# Designing an antibody against a thioredoxin family protein

The target, a thioredoxin family protein from Bacillota: MEELIMNNPISIVYFSGSTCGACDAIKEKILYIIKDYNEIKFLEINAIENKVLASRNDIFSLPILLLFINGKETLRFGRYFDILEFKNSINRYYNLIYK

The starting antibody Fv, numbered sequentially along each chain: VH: EVQLVESGGGLVQPGGSLRLSCAASGFSLRYYDMSWVRQAPGKGLEWVSLIGISSGSIYYADSVKGRFTISRDNSKNTLYLQMNSLRAEDTAVYYCAREFDFLIELGQGVWGQGTLVTVSS VL: DIQMTQSPSSLSASVGDRVTITCQASQDIDDYLNWYQQKPGKAPKLLIYDASGRLTGVPSRFSGSGSGTDFTFTISSLQPEDIATYYCQQDDIAPLTFGQGTKVEIK

In silico complex, binder last:
Amino acid sequence: MEELIMNNPISIVYFSGSTCGACDAIKEKILYIIKDYNEIKFLEINAIENKVLASRNDIFSLPILLLFINGKETLRFGRYFDILEFKNSINRYYNLIYK
Amino acid sequence: EVQLVESGGGLVQPGGSLRLSCAASGFSLRYYDMSWVRQAPGKGLEWVSLIGISSGSIYYADSVKGRFTISRDNSKNTLYLQMNSLRAEDTAVYYCAREFDFLIELGQGVWGQGTLVTVSS
Amino acid sequence: DIQMTQSPSSLSASVGDRVTITCQASQDIDDYLNWYQQKPGKAPKLLIYDASGRLTGVPSRFSGSGSGTDFTFTISSLQPEDIATYYCQQDDIAPLTFGQGTKVEIK
């Protein structure tokens, strides 16, 4: 997790659970949106198997998406996030960094 | 200790307004999805509204859309429900509820005690 | 919106009986289903999360099963203190809809 965040200007860390069906559906939407942004890195972490890491990042419900910009958590999206808000945020930060 | 305490209920005339508060203690409200759920006398549970972790995660039941506003003040660790244009069918006990927490062995699905709102002439 | 159809609306059973309550979602909700117990004059209490996960401190006689659209809540041996109304709730997609409830009474 830390290596990904520090080595990439934009990274997404997606915390999920082992029996979370909605996590898979949301993950597919996220991957579809970011497929056009070559420089964005994506990491999925199973929070049930990594409870200490989840707790250190204040992950108390699933799924949680963290958006890191230049090593800093900039946005956090929960289970019921707005897809359009996410798309607009990604587009804004990507253009600020790579245009 | 994890706790939610609702307040602000009372008697109000149709068309009136009321603001409900839900004070959280024992956890930080900002890291959880929070809901309001109501129960009319002698009736079942009805979900009313949710405010999620991100700023765009605000949802309402169709029955209250446009009249109710959910909000929170993370500095006061308090959830709010602003209720406008109240109707007789809004008469209910209103509960605030914290959504599921997979890390805590106890306290998952925390609910407050409820506050009664009566809308009557 | 996802409709939750709960069955039966009420039941009476004897102490020691096995009680089964069903809940059907109008669309696939995976395992995002909760079961609540509500006693008269009290706030609802969560018993089962993620269709089958029993909350710590909930007696082992309470269980849940199912996925997709069809879910079952079971009390393996009904006790006097289990007199309550039981609700299913989906928490997959807002609005987080409840079933209409099942009132459980002792004969």

Every structure and binding outcome here is a model's prediction rather than a measurement.

## The heavy-chain loops and the target's Phe60 and Tyr80

Problem: Trial 1 pairs heavy-chain D33Y with light-chain D30E. Asp33 rests against the target's Tyr80, while Asp30 has no stable contact. How does the pair compare with the starting design, the initial baseline?

Solution: It comes out far behind in the prediction, with no reliable bound structure. Tyrosine may be too bulky at position 33, though either mutation could be responsible.

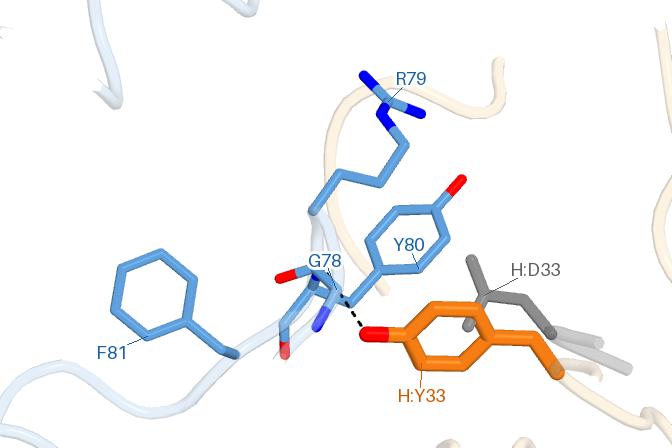
Heavy-chain D33Y near the target's Arg79 and Tyr80, with the old side chain gray, the new one orange and target residues blue. Each close-up shows one of several predicted models, with close polar atoms joined by dashes; the text goes by what most predictions agree on, which may be fewer bonds.

Problem: Trial 2 makes heavy-chain Y31R and F102N. Tyr31 hydrogen-bonds to the target's Asp58 and touches Phe60 and Arg76. Phe102, in CDR-H3, lies among the target's Ala47, Ile48 and Ile59 through Leu62. What do polar replacements do?

Solution: The prediction puts them far behind, and the antibody cannot be placed confidently. Losing aromatic rings from largely hydrophobic contacts is a plausible cause.

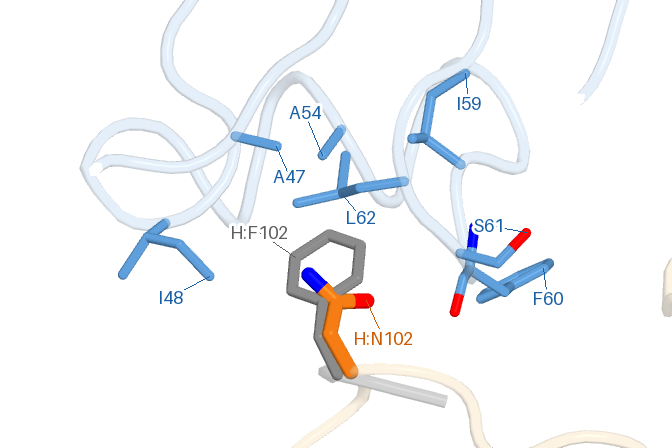
Heavy-chain F102N, laid onto the earlier design's pose, near the target's Ile48, Phe60 and Leu62.

Problem: Trial 3 combines heavy-chain D33E, S54N and F102K. Asp33 meets the target's Tyr80, Ser54 meets Phe77, and Phe102 covers the patch around Phe60. What is the net effect?

Solution: The variant comes out behind. Glu33 gains hydrogen bonds to the target backbone at Arg79 and Tyr80, and Asn54 at Arg76, but Lys102 only grazes Phe60. The lost hydrophobic packing may outweigh the new bonds.

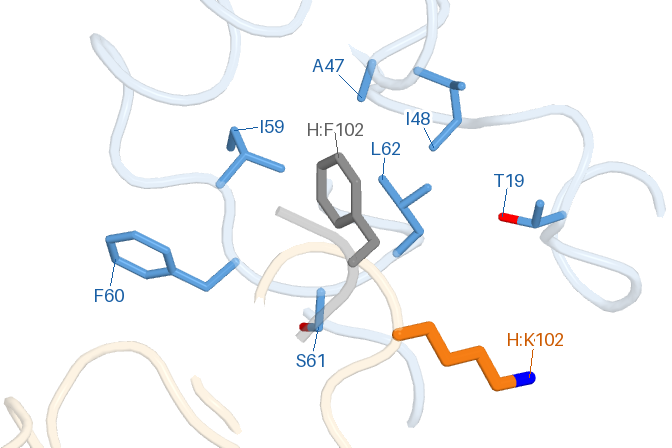
Heavy-chain F102K near the target's Ile48, Phe60 and Leu62.

Problem: Trial 4 makes heavy-chain Y32A and L50F, where Tyr32 touches the target's Phe60 and Leu50 touches Tyr80. What follows from shrinking one and enlarging the other?

Solution: The design falls far behind, without a dependable modelled complex. Alanine may leave a gap, or phenylalanine may crowd the target's Tyr80.

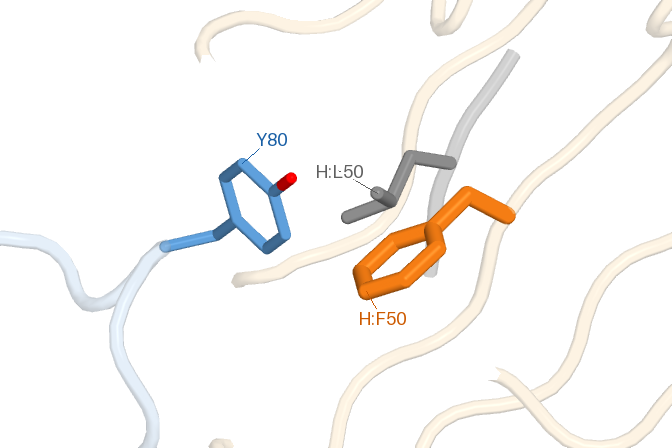
Heavy-chain L50F beside the target's Tyr80.

Problem: Trial 5 changes only light-chain Leu96, a CDR-L3 residue lying against the target's Tyr80. How does L96V fare?

Solution: It comes out behind in the prediction. Valine hardly reaches the ring, suggesting that leucine's extra length matters.

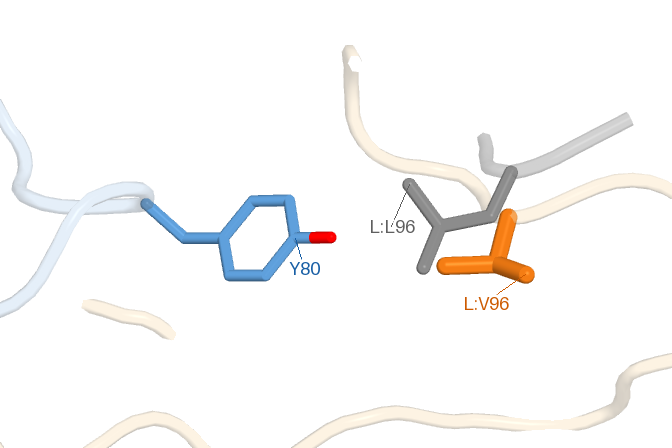
Light-chain L96V beside the target's Tyr80.

Problem: Trial 6 joins heavy-chain Y31I to light-chain D92F. Tyr31 contacts the target's Asp58, Phe60 and Arg76, while Asp92 skims Arg79 and Tyr80. Do hydrophobic replacements suit these sites?

Solution: Together they land far behind, despite a new salt bridge from heavy-chain Arg30 to the target's Asp58. Ile31 loses both the hydrogen bond to Asp58 and the Arg76 contact, a likely cost, and Phe92 adds no real packing.

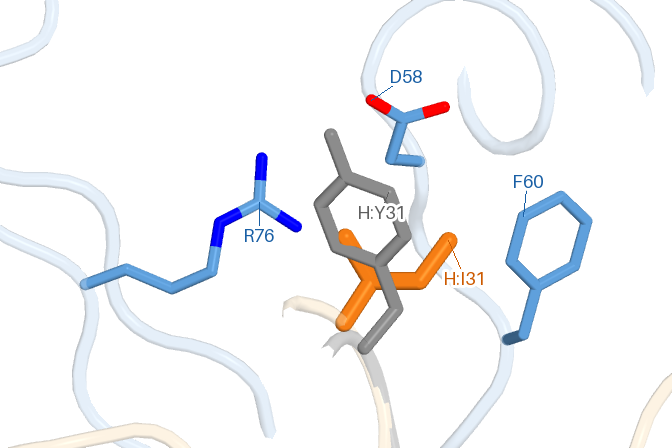
Heavy-chain Y31I near the target's Asp58, Phe60 and Arg76.

Problem: Trial 7 makes heavy-chain D33E alone, lengthening the acid that rests against the target's Tyr80. What does one extra methylene do?

Solution: This variant comes out ahead in the prediction and becomes the baseline. Glu33 keeps the packing and hydrogen-bonds to the target backbone at Arg79 and Tyr80, which aspartate seems too short to reach. Heavy-chain Ile53 also gains contact with the target's Gly78.

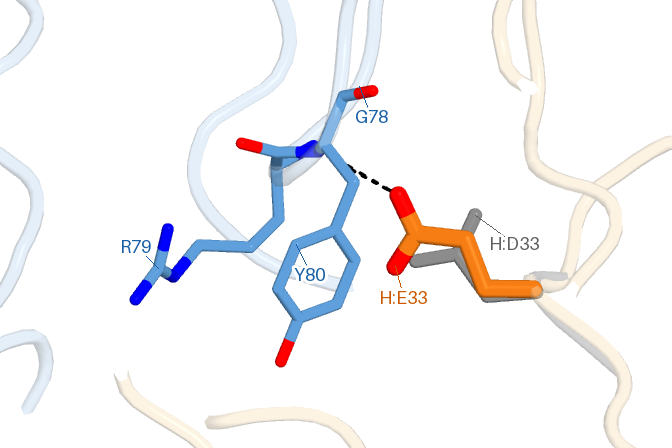
Heavy-chain D33E beside the target's Gly78, Arg79 and Tyr80.

## CDR-H1, CDR-H2 and the target surface from Asp58 to Glu85

Problem: Trial 8 is heavy-chain G56S. The backbone of Gly56 hydrogen-bonds to the target's Glu85. Is there room for a side chain?

Solution: The serine variant comes out behind. It keeps the bond and touches the target's Asp82 and Glu85, but heavy-chain Ile53 loses Gly78 and Asp101 loses Phe60. Glycine's flexibility may help seat the loop.

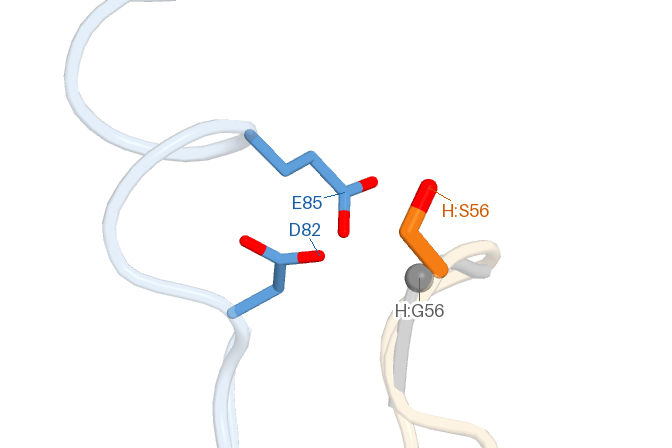
Heavy-chain G56S near the target's Asp82 and Glu85.

Problem: Trial 9 makes heavy-chain Y32F, I53V and S55N. Tyr32 touches the target's Phe60, Ile53 touches Arg76 and Gly78, and Ser55 hydrogen-bonds to Glu85. How do these conservative mutations add up?

Solution: They leave the design far behind in the prediction. Phe32 retains its contact, Val53 trades the target's Gly78 for Ile64, and Asn55 loses the Glu85 bond. The CDR-H2 mutations are the likelier culprits.

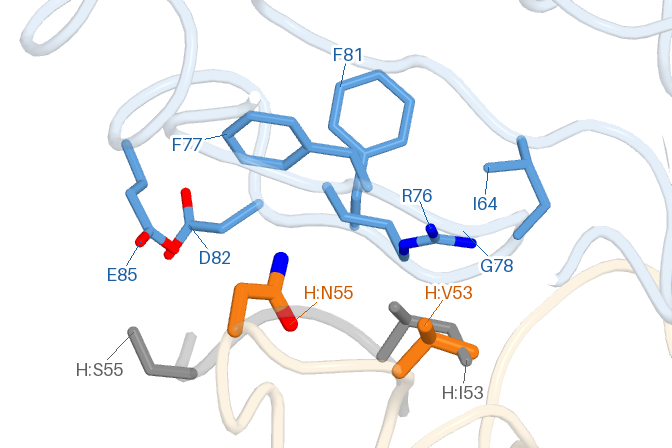
Heavy-chain I53V and S55N near the target's Ile64, Arg76, Gly78 and Glu85.

Problem: Trial 10 combines heavy-chain Y32E, E33Q and I53L. Tyr32 meets the target's Phe60, Glu33 bonds to the Arg79 and Tyr80 backbone, and Ile53 meets Arg76 and Gly78. Where does this combination land?

Solution: It comes out far behind. Gln33 keeps the backbone bonds and Leu53 adds the target's Phe77, but Glu32 scarcely meets Phe60. Losing that ring, or the charge at position 33, could explain the drop.

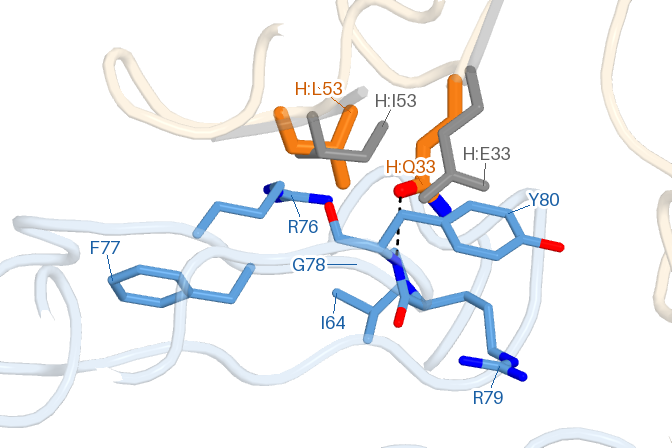
Heavy-chain I53L and E33Q near the target's Arg76 through Tyr80.

Problem: Trial 11 is heavy-chain Y31H alone. Can another polar ring replace the tyrosine that contacts the target's Asp58, Phe60 and Arg76?

Solution: Histidine comes out far behind in the prediction. Like isoleucine, it loses the Asp58 hydrogen bond and the Arg76 contact, and packing elsewhere loosens too. Tyrosine's reach and hydroxyl both seem to matter.

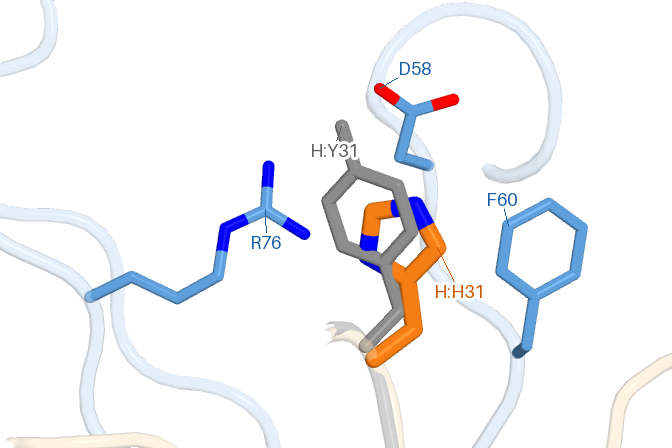
Heavy-chain Y31H near the target's Asp58, Phe60 and Arg76.

## Both chains around the target's Arg79 and Tyr80

Problem: Trial 12 makes heavy-chain E33Y and Y59A. Both original residues touch the target's Tyr80 and hydrogen-bond to its backbone. What happens when they change together?

Solution: The variant drops far behind, and no trustworthy complex emerges. Tyr33 may crowd the site while Ala59 removes a ring and its hydrogen bond, but their effects cannot be separated.

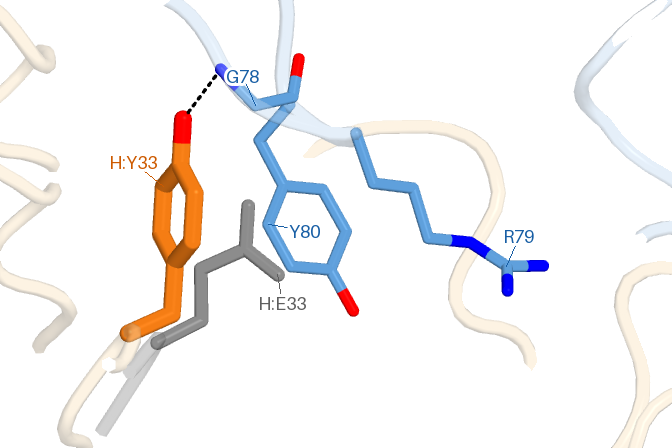
Heavy-chain E33Y near the target's Gly78, Arg79 and Tyr80.

Problem: Trial 13 pairs heavy-chain I104E with light-chain A94P. Neither original residue contacts the target consistently. Can these positions matter?

Solution: The pair comes out ahead, and both mutations enter the baseline. Pro94 now lies against the target's Tyr80 and may also stiffen CDR-L3. Glu104 makes no lasting contact, so its share is unknown.

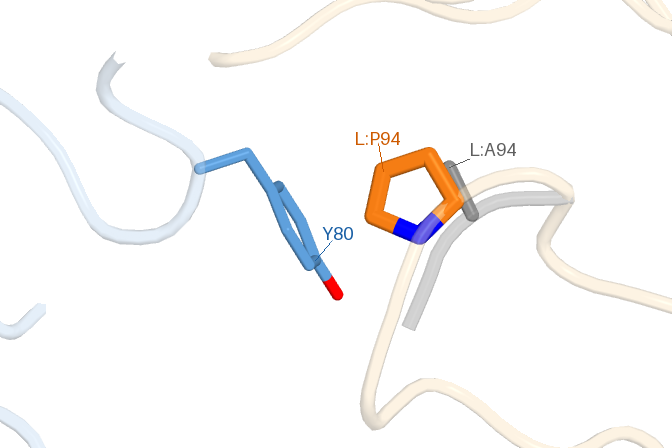
Light-chain A94P beside the target's Tyr80.

Problem: Trial 14 makes heavy-chain G52S and G56S with light-chain D92L. Gly52 has no stable contact, Gly56 bonds to the target's Glu85, and Asp92 brushes Arg79 and Tyr80. What do the new side chains bring?

Solution: The prediction places this design far behind. Ser52 and Leu92 only graze the target's Tyr80. Ser56 bonds to Glu85, but heavy-chain Ser55 no longer does, and Ile53 loses Phe77 and Gly78, suggesting that CDR-H2 shifts.

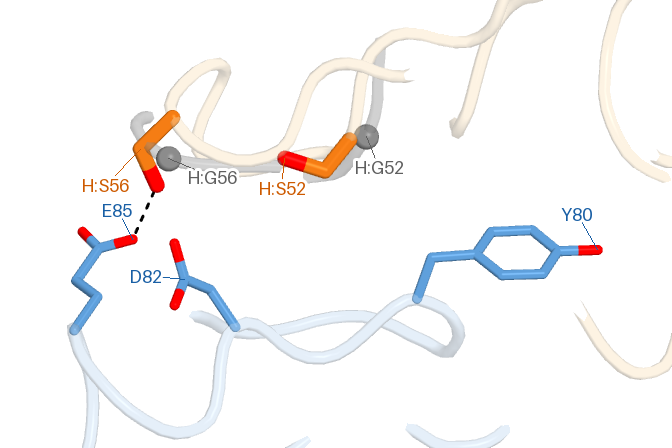
Heavy-chain G56S and G52S near the target's Tyr80, Asp82 and Glu85.

Problem: Trial 15 combines heavy-chain G52S and F102K, changing a glycine with no regular contact and the ring covering the target's Phe60 patch. How does this compare with the baseline?

Solution: It comes out behind. Lys102 again hardly meets the target's Phe60, and heavy-chain Ile53 again loses Phe77 and Gly78. Either loss could contribute.

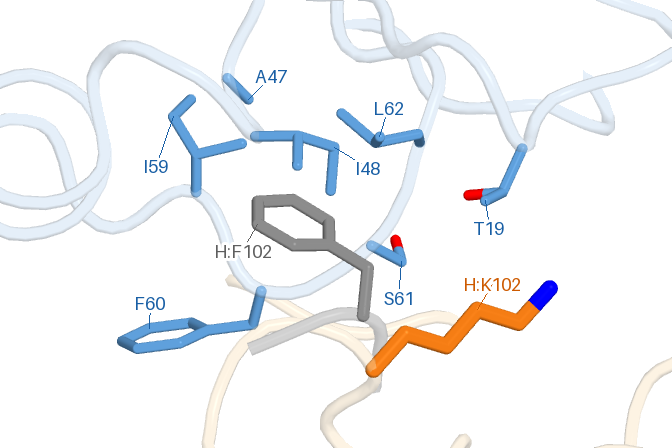
Heavy-chain F102K near the target's Ile48, Ile59, Phe60 and Leu62.

Problem: Trial 16 makes heavy-chain G52S, S55P and G56S. Gly52 has no steady partner, while Ser55 and Gly56 hydrogen-bond to the target's Glu85. How does a stiffer loop perform?

Solution: This one finishes behind in the prediction. Pro55 loses its bond to the target's Glu85, although heavy-chain Ser54 and Ser56 supply others. As in every G52S variant, Ile53 loses Phe77 and Gly78, and extra hydrogen bonds apparently do not compensate.

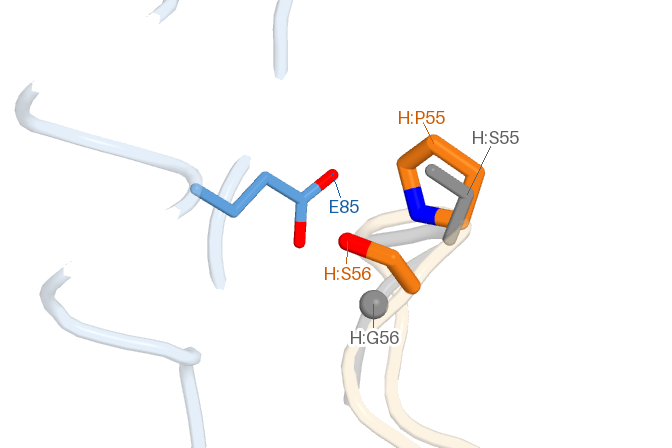
Heavy-chain G56S and S55P beside the target's Glu85.

Problem: Trial 17 pairs heavy-chain E33D with light-chain D50R. In this baseline, Glu33 bonds to the target backbone at Arg79, and Asp50 at Gly21. What comes of shortening one acid and reversing the other's charge?

Solution: The prediction comes out about level, so the baseline stays. Asp33 loses its bond, while light-chain Arg50 and Tyr32 bond to the target backbone at Thr19 and Ala22, respectively. Those contacts may offset the shorter acid.

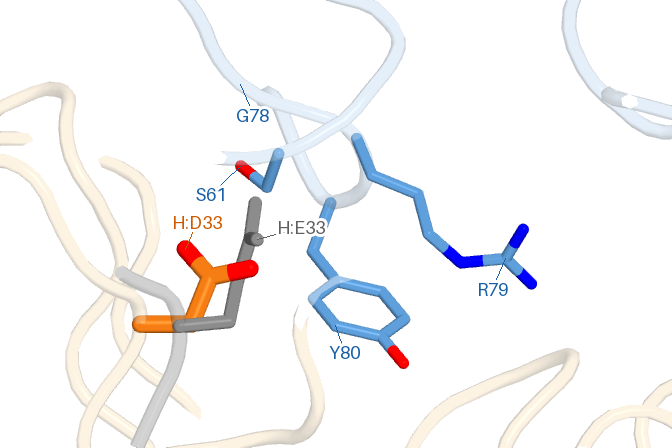
Heavy-chain E33D near the target's Gly78, Arg79 and Tyr80.

Problem: Trial 18 makes heavy-chain Y32F and L106R with light-chain Y32D. Heavy-chain Tyr32 touches the target's Phe60, Leu106 has no stable contact, and light-chain Tyr32 touches Gly21 and Ala22. What is the result?

Solution: The variant comes out ahead in the prediction, and all three mutations are kept. Light-chain Asp32 forms a salt bridge with the target's Arg79, heavy-chain Phe32 touches Ser61 as well as Phe60, and Arg106 makes no regular contact. The charge pairing is a plausible source of the gain, though it is never tested alone.

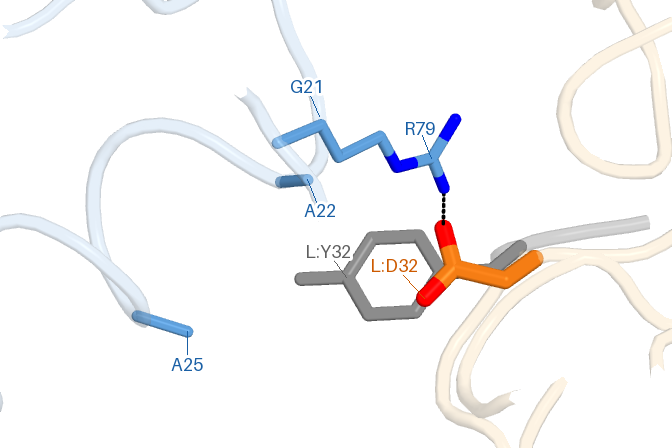
Light-chain Y32D near the target's Gly21, Ala22 and Arg79.

## The whole interface

The best design is that of trial 18: VH: EVQLVESGGGLVQPGGSLRLSCAASGFSLRYFEMSWVRQAPGKGLEWVSLIGISSGSIYYADSVKGRFTISRDNSKNTLYLQMNSLRAEDTAVYYCAREFDFLEERGQGVWGQGTLVTVSS VL: DIQMTQSPSSLSASVGDRVTITCQASQDIDDDLNWYQQKPGKAPKLLIYDASGRLTGVPSRFSGSGSGTDFTFTISSLQPEDIATYYCQQDDIPPLTFGQGTKVEIK

It carries heavy-chain Y32F, D33E, I104E and L106R with light-chain Y32D and A94P. It comes out far ahead of the start in the prediction, with a confidently modelled interface.

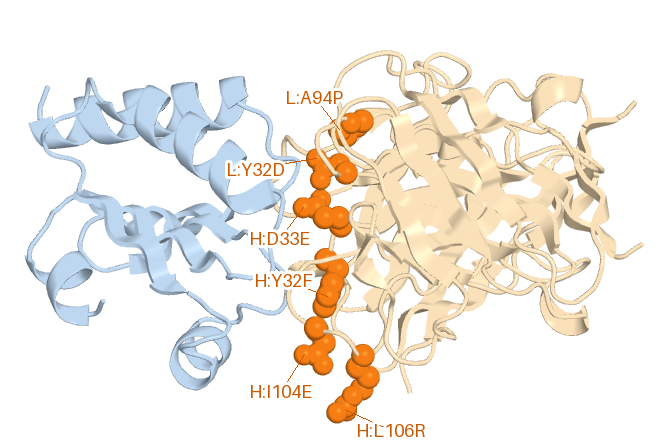
The final complex, with the target pale blue, the antibody pale orange and side chains that differ from the start as orange spheres.

The predictions favor surrounding the target's Tyr80 with heavy-chain Leu50 and Tyr59 and light-chain Pro94 and Leu96. Beside it, the target's Arg79 suits acids: heavy-chain Glu33 reaches its backbone, while light-chain Asp32 and Asp91 pair with its charge.

Along the target's Asp58 through Leu62, the predictions favor tyrosine at heavy-chain 31, a ring at 32, and hydrophobic residues at 102 and 103. In the best design, Leu103 covers the target's Ile59 through Leu62, while Phe102 now touches Cys20, Ala22, Leu62 and Arg79. In CDR-H2, they favor Ile53 against the target's Arg76 through Gly78, Ser55 bonding to Glu85, and glycines at 52 and 56.

The clearest mutations to avoid, each predicted to lose ground alone, are heavy-chain Y31H and G56S and light-chain L96V. Tyrosine at heavy-chain 33 and polar residues at 102 also look unfavorable, though they appear only in combinations.